# Mutating a minibinder against a thioredoxin-dependent peroxiredoxin

The target is a thioredoxin-dependent peroxiredoxin from Micromonosporaceae.

Target sequence: MSDPNGLIQPGHAPPDFTLPATPAGDPVGPGQFRGRPVVLAFYPADWSPVCGDQMSLYQSAAPVFAQYDAVVLGVSVDGIWSHRAFAESRGIEFPLLADFEPKGEVARAYGAYQPQGEAARALVVLDPAGVVTWSHLSPPDVNPGADGIFDALDKLAAERKVTTG

Starting binder: QSRREFFRALRRILRALAHNARDRDREFYREVLREFRRFLGSGGDPERLRRLIEEFLRRAGDQAFRQFLRVLLRLLRSQQ

The two are predicted to dock like this:
């Protein structure tokens, strides 16, 4: 059973966390970025071709994420040394978070942990208050792309204009 | 400035896509880069670049590359 509670759904405020993150291993978590949307990209493992292509795609989209003032954080159960090498090999500059010890603790809290011992391929967008506004579970062999993330960020930007404007 | 960031992102993505690519696909990726360089060198018409990206999207079979091309279209819209 991959997740008895399913992937976290819009409207929930997940618990905050920090994990060791590339490049230096400093603790990073979504709570550090309140006031900005946060994209959490859970993925099964460094070095799988689908994961590499997915993370590279998000790196290429960095100028788009910047226009939303959005933060992208990758999360897998791999240790920080694997993350560093993977990020270097793919030119990934956004943080990769090591959900290594306790294994998959953050992935489990988000309903993104698989029984085979890896994170699911899942996307979670947090609004500036840390509330889930969109989430998506992808089949493990399907790169979900960035379109769903952009749609979620568009909605947040439109709501911000109405609310703050 | 955003054109230079765009070109760096393009090169990074195409390098990643070429990792396991066959020779024909590598040549297609090089054509994409050549057209973008030509666009940047000409001082660029965003409408022409959008049409080029849409043409490449019609030609691309690789899922990862198609997703990259959709990101490029988004970048063009975000630049207005």
């Amino acid at each position: 059973m991959s997740d008895p509670n399913g992937l976290i759904q819009p409207g929930h405020a997940p618990p905050d966390f920090t994990l060791p993150a590339t490049p230096a291993g400093d603790p990073v978590g979504p709570g550090q970025f309140r006031g900005r949307p946060v994209v959490l990209a859970f993925y099964p493992a460094d070095w799988s071709p689908v994961c590499g292509d997915q993370m590279s795609l998000y790196q290429s989209a960095a100028p788009v994420f910047a226009q939303y003032d959005a933060v992208v954080l990758g999360v897998s159960v791999d240790g920080i040394w694997s993350h560093r090498a993977f990020a270097e090999s793919r030119g990934i500059e956004f943080p990769l978070l090591a959900d290594f010890e306790p294994k998959g603790e953050v992935a489990r809290a988000y309903g993104a942990y698989q029984p085979q011992g890896e994170a699911a391929r899942a996307l979670v967008v947090l609004d500036p208050a840390g509330v889930v506004t969109w989430s998506h579970l992808s089949p493990p062999d399907v790169n979900p792309g960035a379109d769903g993330i952009f749609d979620a960020l568009d909605k947040l930007a439109a709501e911000r204009k109405v609310t703050t404007g | 400035q955003s054109r230079r960031e765009f070109f760096r992102a393009l090169r990074r993505i195409l390098r990643a896509l070429a990792h396991n690519a066959r020779d024909r696909d590598r040549e297609f990726y090089r054509e994409v880069l050549r057209e973008f360089r030509r666009f940047l060198g000409s001082g660029g018409d965003p409408e022409r670049l959008r049409r080029l990206i849409e043409e490449f999207l019609r030609r691309a079979g690789d899922q990862a590359f198609r997703q990259f091309l959709r990101v490029l279209l988004r970048l063009l819209r975000s630049q207005q």

Nothing here is measured in a lab: all structures and binding effects are computational predictions.

## E5K

E5K is predicted to preserve affinity compared with the starting binder, our first template. Binder Glu5, on helix 1, has no lasting contact with the target, which may be why reversing its charge matters little. The mutant's binding position is uncertain, though, and the template stays.

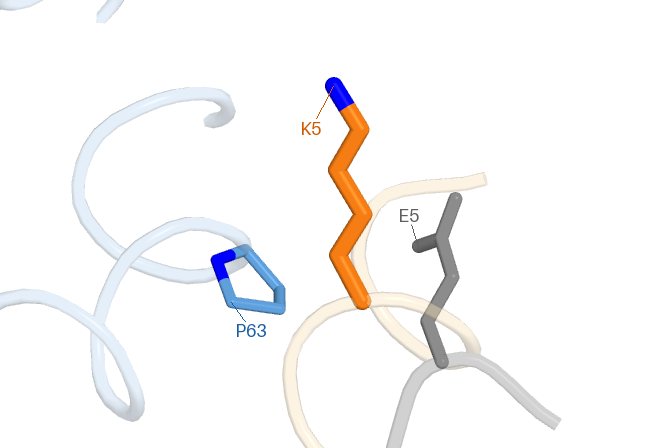
E5K near target Pro63, overlaid on the template's pose, with the old side chain gray, the new one orange and the target blue. Here and below, any dashes link polar atoms that lie close in one sampled model; the description keeps to bonds found in a majority of the models.

## Q1S, Q67M and S78G

I read this trio as a predicted gain for binding, and it becomes the template. On binder helix 4, Met67 gives up glutamine's hydrogen bonds to target Asn143 and rests against target Leu57, Asn143 and Gly145. A flexible, nonpolar side chain plausibly suits that patch, though its effect is not isolated.

Binder Gly78 loses serine's hydrogen bond to target Gln67, while binder position 1 stays off the interface. Binder Phe68 also picks up a contact with target Ser60.

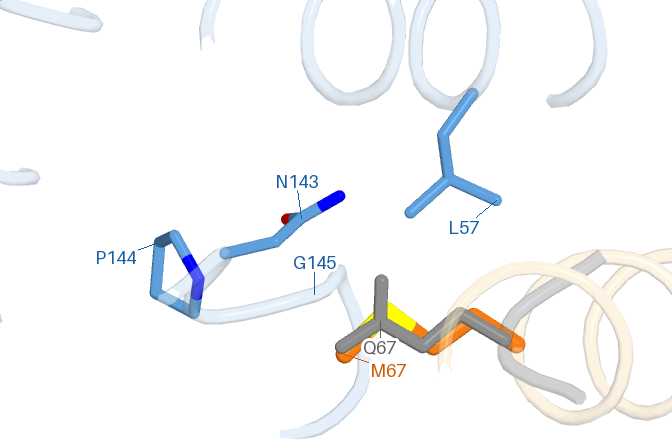
Q67M beside target Leu57, Asn143, Pro144 and Gly145.

## M67A, F68D and R74E

With these mutations in place, predicted binding falls sharply, and the mutant cannot be placed reliably. In the template, binder Met67 and Phe68 cover target Leu57, while binder Arg74 forms salt bridges with target Asp151 and Asp154. Stripping that nonpolar cover and pointing a glutamate at acidic residues could both hurt.

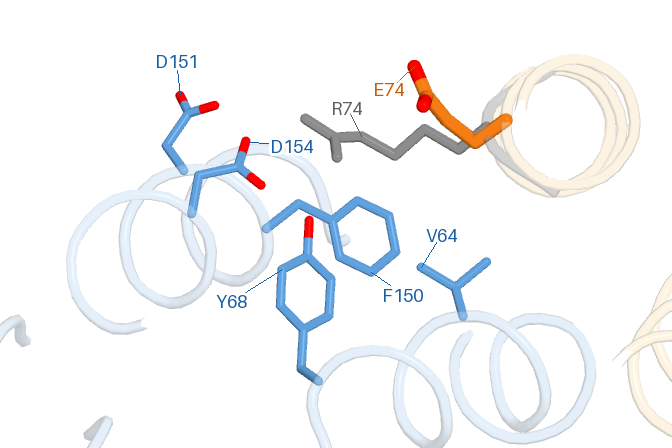
R74E overlaid on the template's pose, with target Val64, Tyr68, Phe150, Asp151 and Asp154.

## R70Y, R74E and L75I

This mutant is predicted to bind far more weakly than the template, with no dependable binding position. It removes the binder arginines that pair with target Asp147, Asp151 and Asp154, and reshapes binder Leu75, which lay against target Pro63 and Val64. Lost charge pairing is a likely contributor.

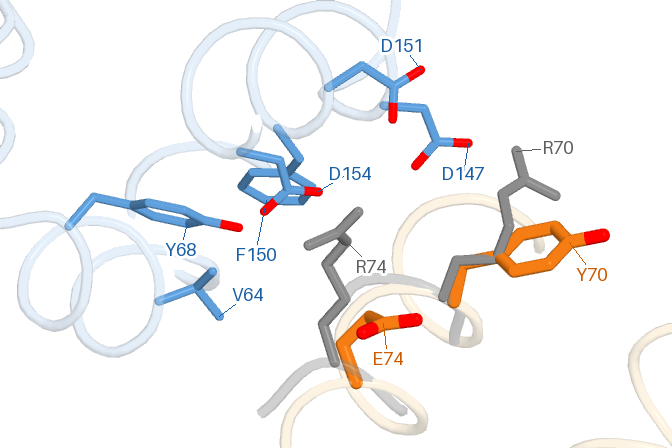
R74E and R70Y overlaid on the template's pose, near target Asp147, Phe150, Asp151 and Asp154.

## F68Y

The way I see it, F68Y is a modelled gain for binding, and it joins the template. Binder Tyr68 touches target Leu57 and Ser60 just as phenylalanine did, while binder Ile13 loses its contact with that serine. A hydroxyl may suit this partly polar surface, but no new hydrogen bond appears to explain the gain.

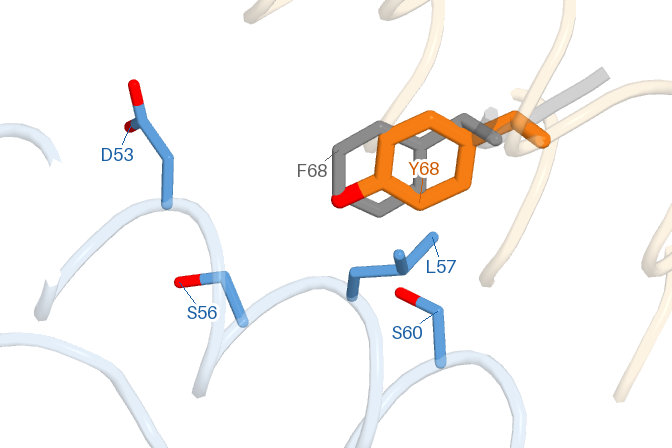
F68Y with target Asp53, Ser56, Leu57 and Ser60.

## A16G

With A16G in place, computed binding rises, so the mutation is kept. Neither alanine nor glycine at this helix 1 position holds a contact with the target, and binder Leu75 slips off target Val64. The contacts do not explain the improvement.

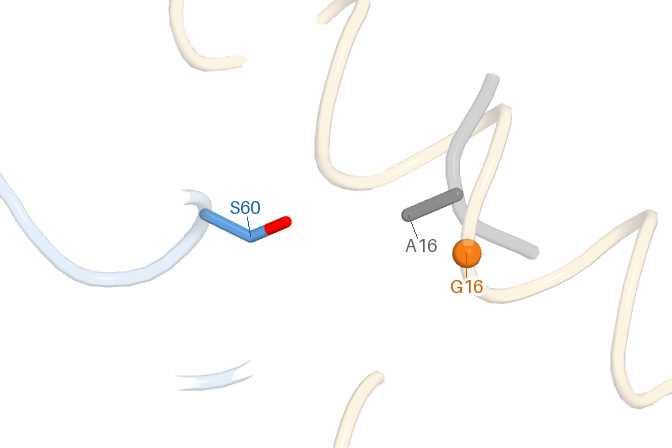
A16G with target Ser60.

## L40M

L40M is predicted to leave affinity about where it was, and the template stays. Both residues are nonpolar, and at this spot on binder helix 2 neither engages the target.

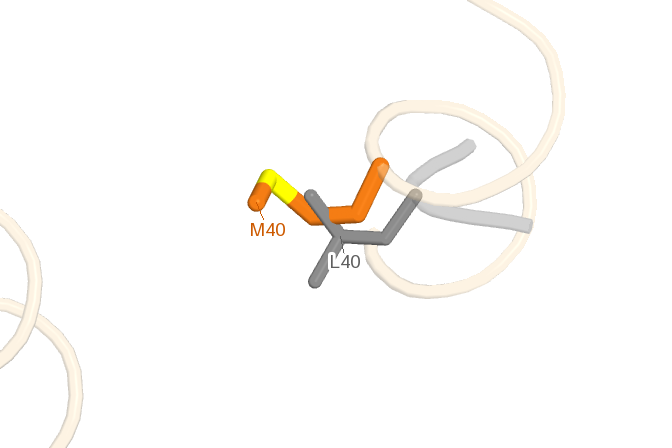
L40M, with no target residue near enough to draw.

## A9G, R12K and M67E

I count this combination as a predicted loss for binding. Binder Ala9 sat against target Pro63, which glycine only grazes. Binder Arg12 lay along target Gln59 and Ser60 and formed a salt bridge with target Glu93, but lysine merely brushes them. Binder Glu67 keeps target Leu57 and lets go of Asn143 and Gly145. Thinner packing may be the cause, even though binder Leu75 regains target Val64.

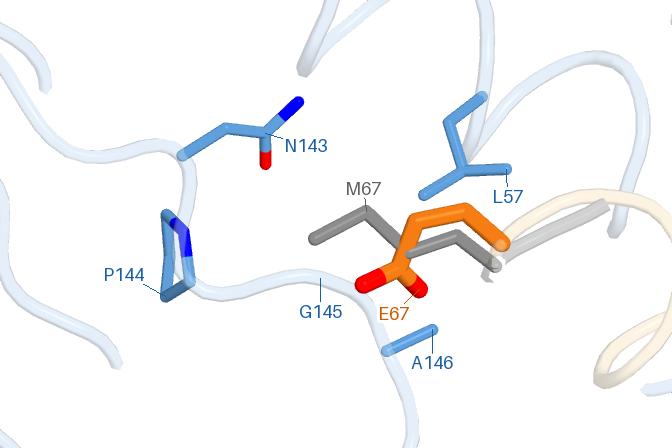
M67E with target Leu57, Asn143, Pro144, Gly145 and Ala146.

## R12Y

With R12Y in place, predicted binding falls. The binder loses arginine's salt bridge to target Glu93 and its packing against target Gln59 and Ser60. In this template tyrosine finds no stable contact in return, which probably accounts for the loss.

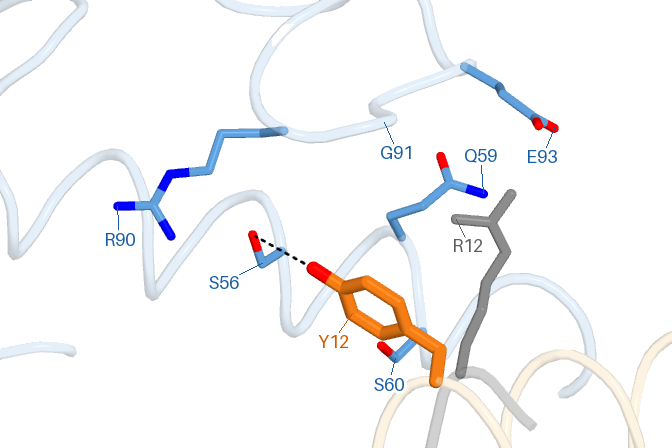
R12Y near target Gln59, Ser60, Arg90 and Glu93.

## I13S, M67L and R74W

Compared with the template, this mutant is expected to lose much of its affinity, and where it sits is unclear. Binder Ile13, which touches target Ser60 in the current template, shrinks, and binder Met67 becomes branched. Tryptophan might mimic binder Arg74's packing against target Val64 and Phe150, but it cannot form the salt bridges.

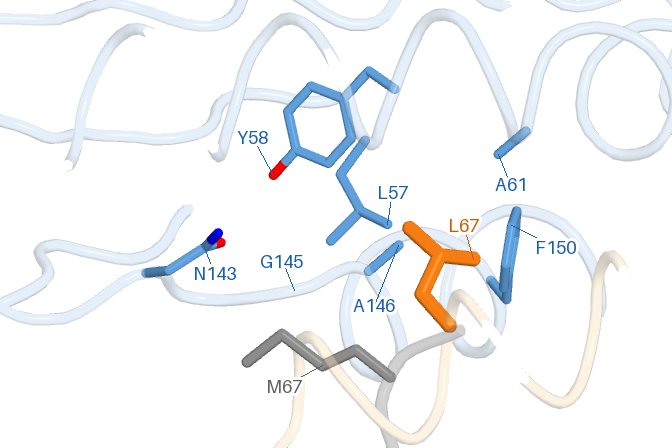
M67L near target Leu57, Ala61, Asn143, Gly145 and Phe150.

## I13R, M67K and R77K

To my eye, this is a large predicted loss for binding. Binder Arg13 only skims target Ser56, where isoleucine rested on target Ser60. Binder Lys67 keeps methionine's partners but brings a charge next to target Leu57. Binder Lys77 loses arginine's salt bridge to target Asp154 and hydrogen bond to target Tyr68, so positive charge alone may not suffice there.

Helix 1 also changes its grip: binder Phe6 replaces Ala9 against target Pro63, and binder Arg12 loses its bridge to target Glu93.

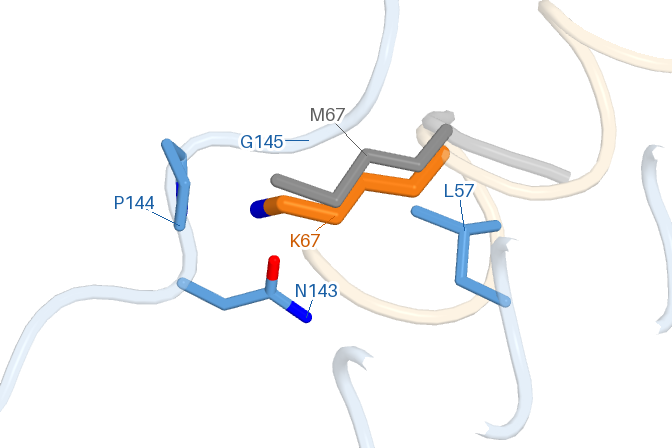
M67K with target Leu57, Asn143, Pro144 and Gly145.

## A9G, R70H and R74V

With these three in place, computed binding drops steeply and no trustworthy pose emerges. Mostly neutral histidine and short, nonpolar valine are probably poor substitutes for the binder arginines facing target Asp147, Asp151 and Asp154. A9G also removes the methyl group that met target Pro63.

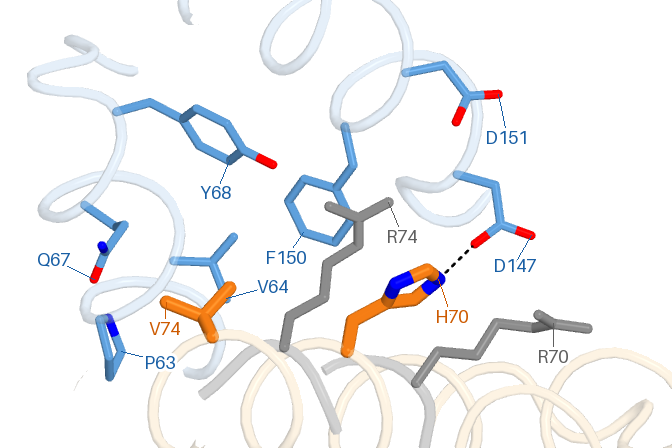
R74V and R70H near target Val64, Asp147, Phe150 and Asp151.

## R12Y, R37E and A64L

This mutant is predicted to enhance affinity greatly, and it becomes the template. Binder Tyr12 gives up arginine's salt bridge to target Glu93, but now hydrogen-bonds to target Gln59 and lies against target Ser60 and Pro63. Binder Leu64 reaches target Asp53, where alanine had no steady partner. Position 37, on binder helix 2, stays off the interface.

Elsewhere, binder Ile13 gains target Pro63, binder Leu75 shifts from target Pro63 to Val64, and binder Arg74 and Arg77 lose their hydrogen bonds to target Tyr68.

R12Y alone was a predicted loss, so its companions matter. Perhaps Leu64 adjusts how the binder sits and lets the ring settle, but no mutant separates it from R37E.

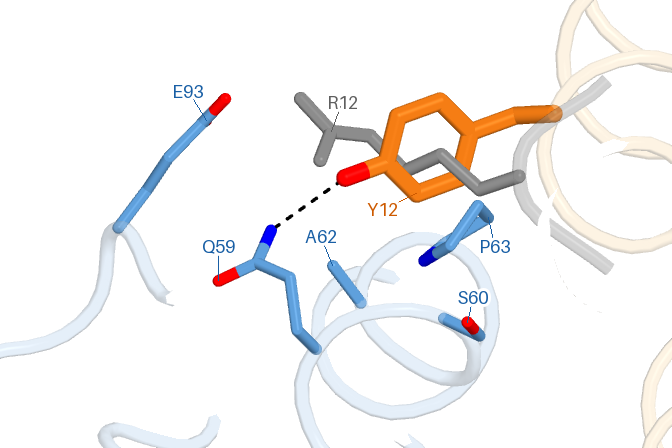
R12Y with the old binder overlaid on the new pose, near target Gln59, Ser60, Pro63 and Glu93.

## Y12W, I13T and R74I

I see this set as a heavy predicted loss, with no well-defined placement on the target. It alters binder Tyr12 and Ile13, which both lean on target Pro63, and removes binder Arg74's bridges to target Asp151 and Asp154. Either change could contribute.

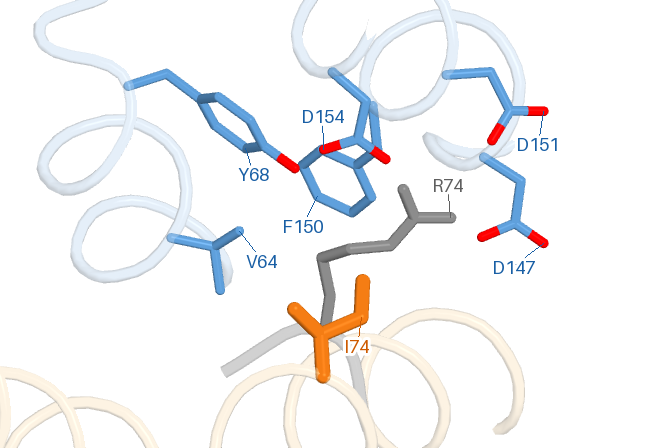
R74I overlaid on the template's pose, near target Val64, Phe150, Asp151 and Asp154.

## A9D

With A9D in place, predicted binding stays level, and the template keeps alanine. Binder Asp9 touches target Pro63 as alanine did, suggesting that this position has room for a small charged group.

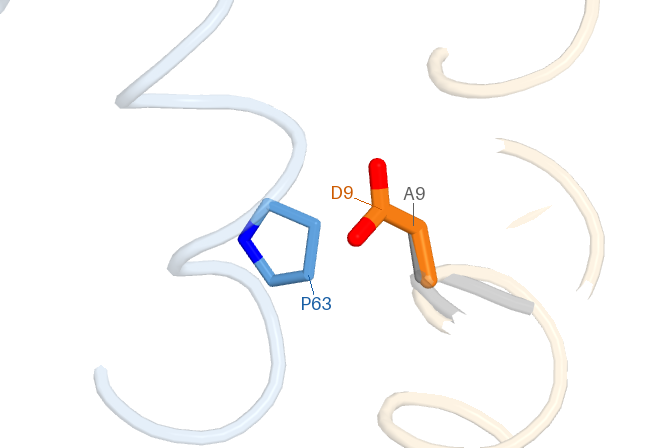
A9D beside target Pro63.

## Y68M, L75Q and R77E

Compared with the template, these mutations are predicted to reduce affinity severely. Binder Met68 holds target Leu57 but loses tyrosine's contact with target Ser60. Binder Leu75 rested on target Val64 and made a backbone hydrogen bond with target Gln67, whereas glutamine hardly reaches either. Binder Glu77 loses the bridge to target Asp154 and may be repelled by it.

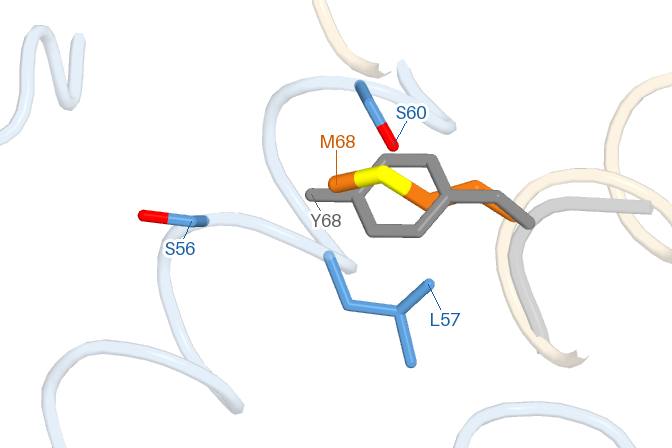
Y68M with target Ser56, Leu57 and Ser60.

## What this target wants

The best design carries Q1S, R12Y, A16G, R37E, A64L, Q67M, F68Y and S78G. It is predicted to bind far better than the start, with a confidently modelled interface.

Its sequence: SSRREFFRALRYILRGLAHNARDRDREFYREVLREFERFLGSGGDPERLRRLIEEFLRRAGDQLFRMYLRVLLRLLRGQQ

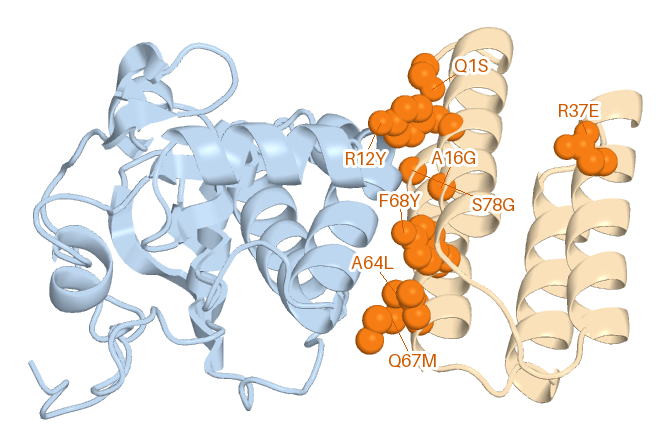
The final complex, with the target pale blue, the binder pale orange and side chains that differ from the start as orange spheres.

The predictions favor arginines at binder positions 70, 74 and 77, facing target Asp147, Asp151 and Asp154. Every mutant lacking Arg74 fares far worse, although each carries other mutations too.

Along the rest of helix 4, they favor nonpolar or aromatic side chains: binder Leu64 against target Asp53, Met67 and Tyr68 around target Leu57, Val71 on target Ala61 and Phe150, and Leu75 on target Val64. On helix 1, they favor binder Tyr12 and Ile13 against target Pro63, with tyrosine succeeding only alongside R37E and A64L. Binder position 9 accepts alanine or aspartate.

The predictions argue against acidic residues at binder positions 68, 74 and 77, either charge at 67, and polar replacements at 13 and 75. Those warnings all come from combined mutations, so they say more about each patch than about any single residue.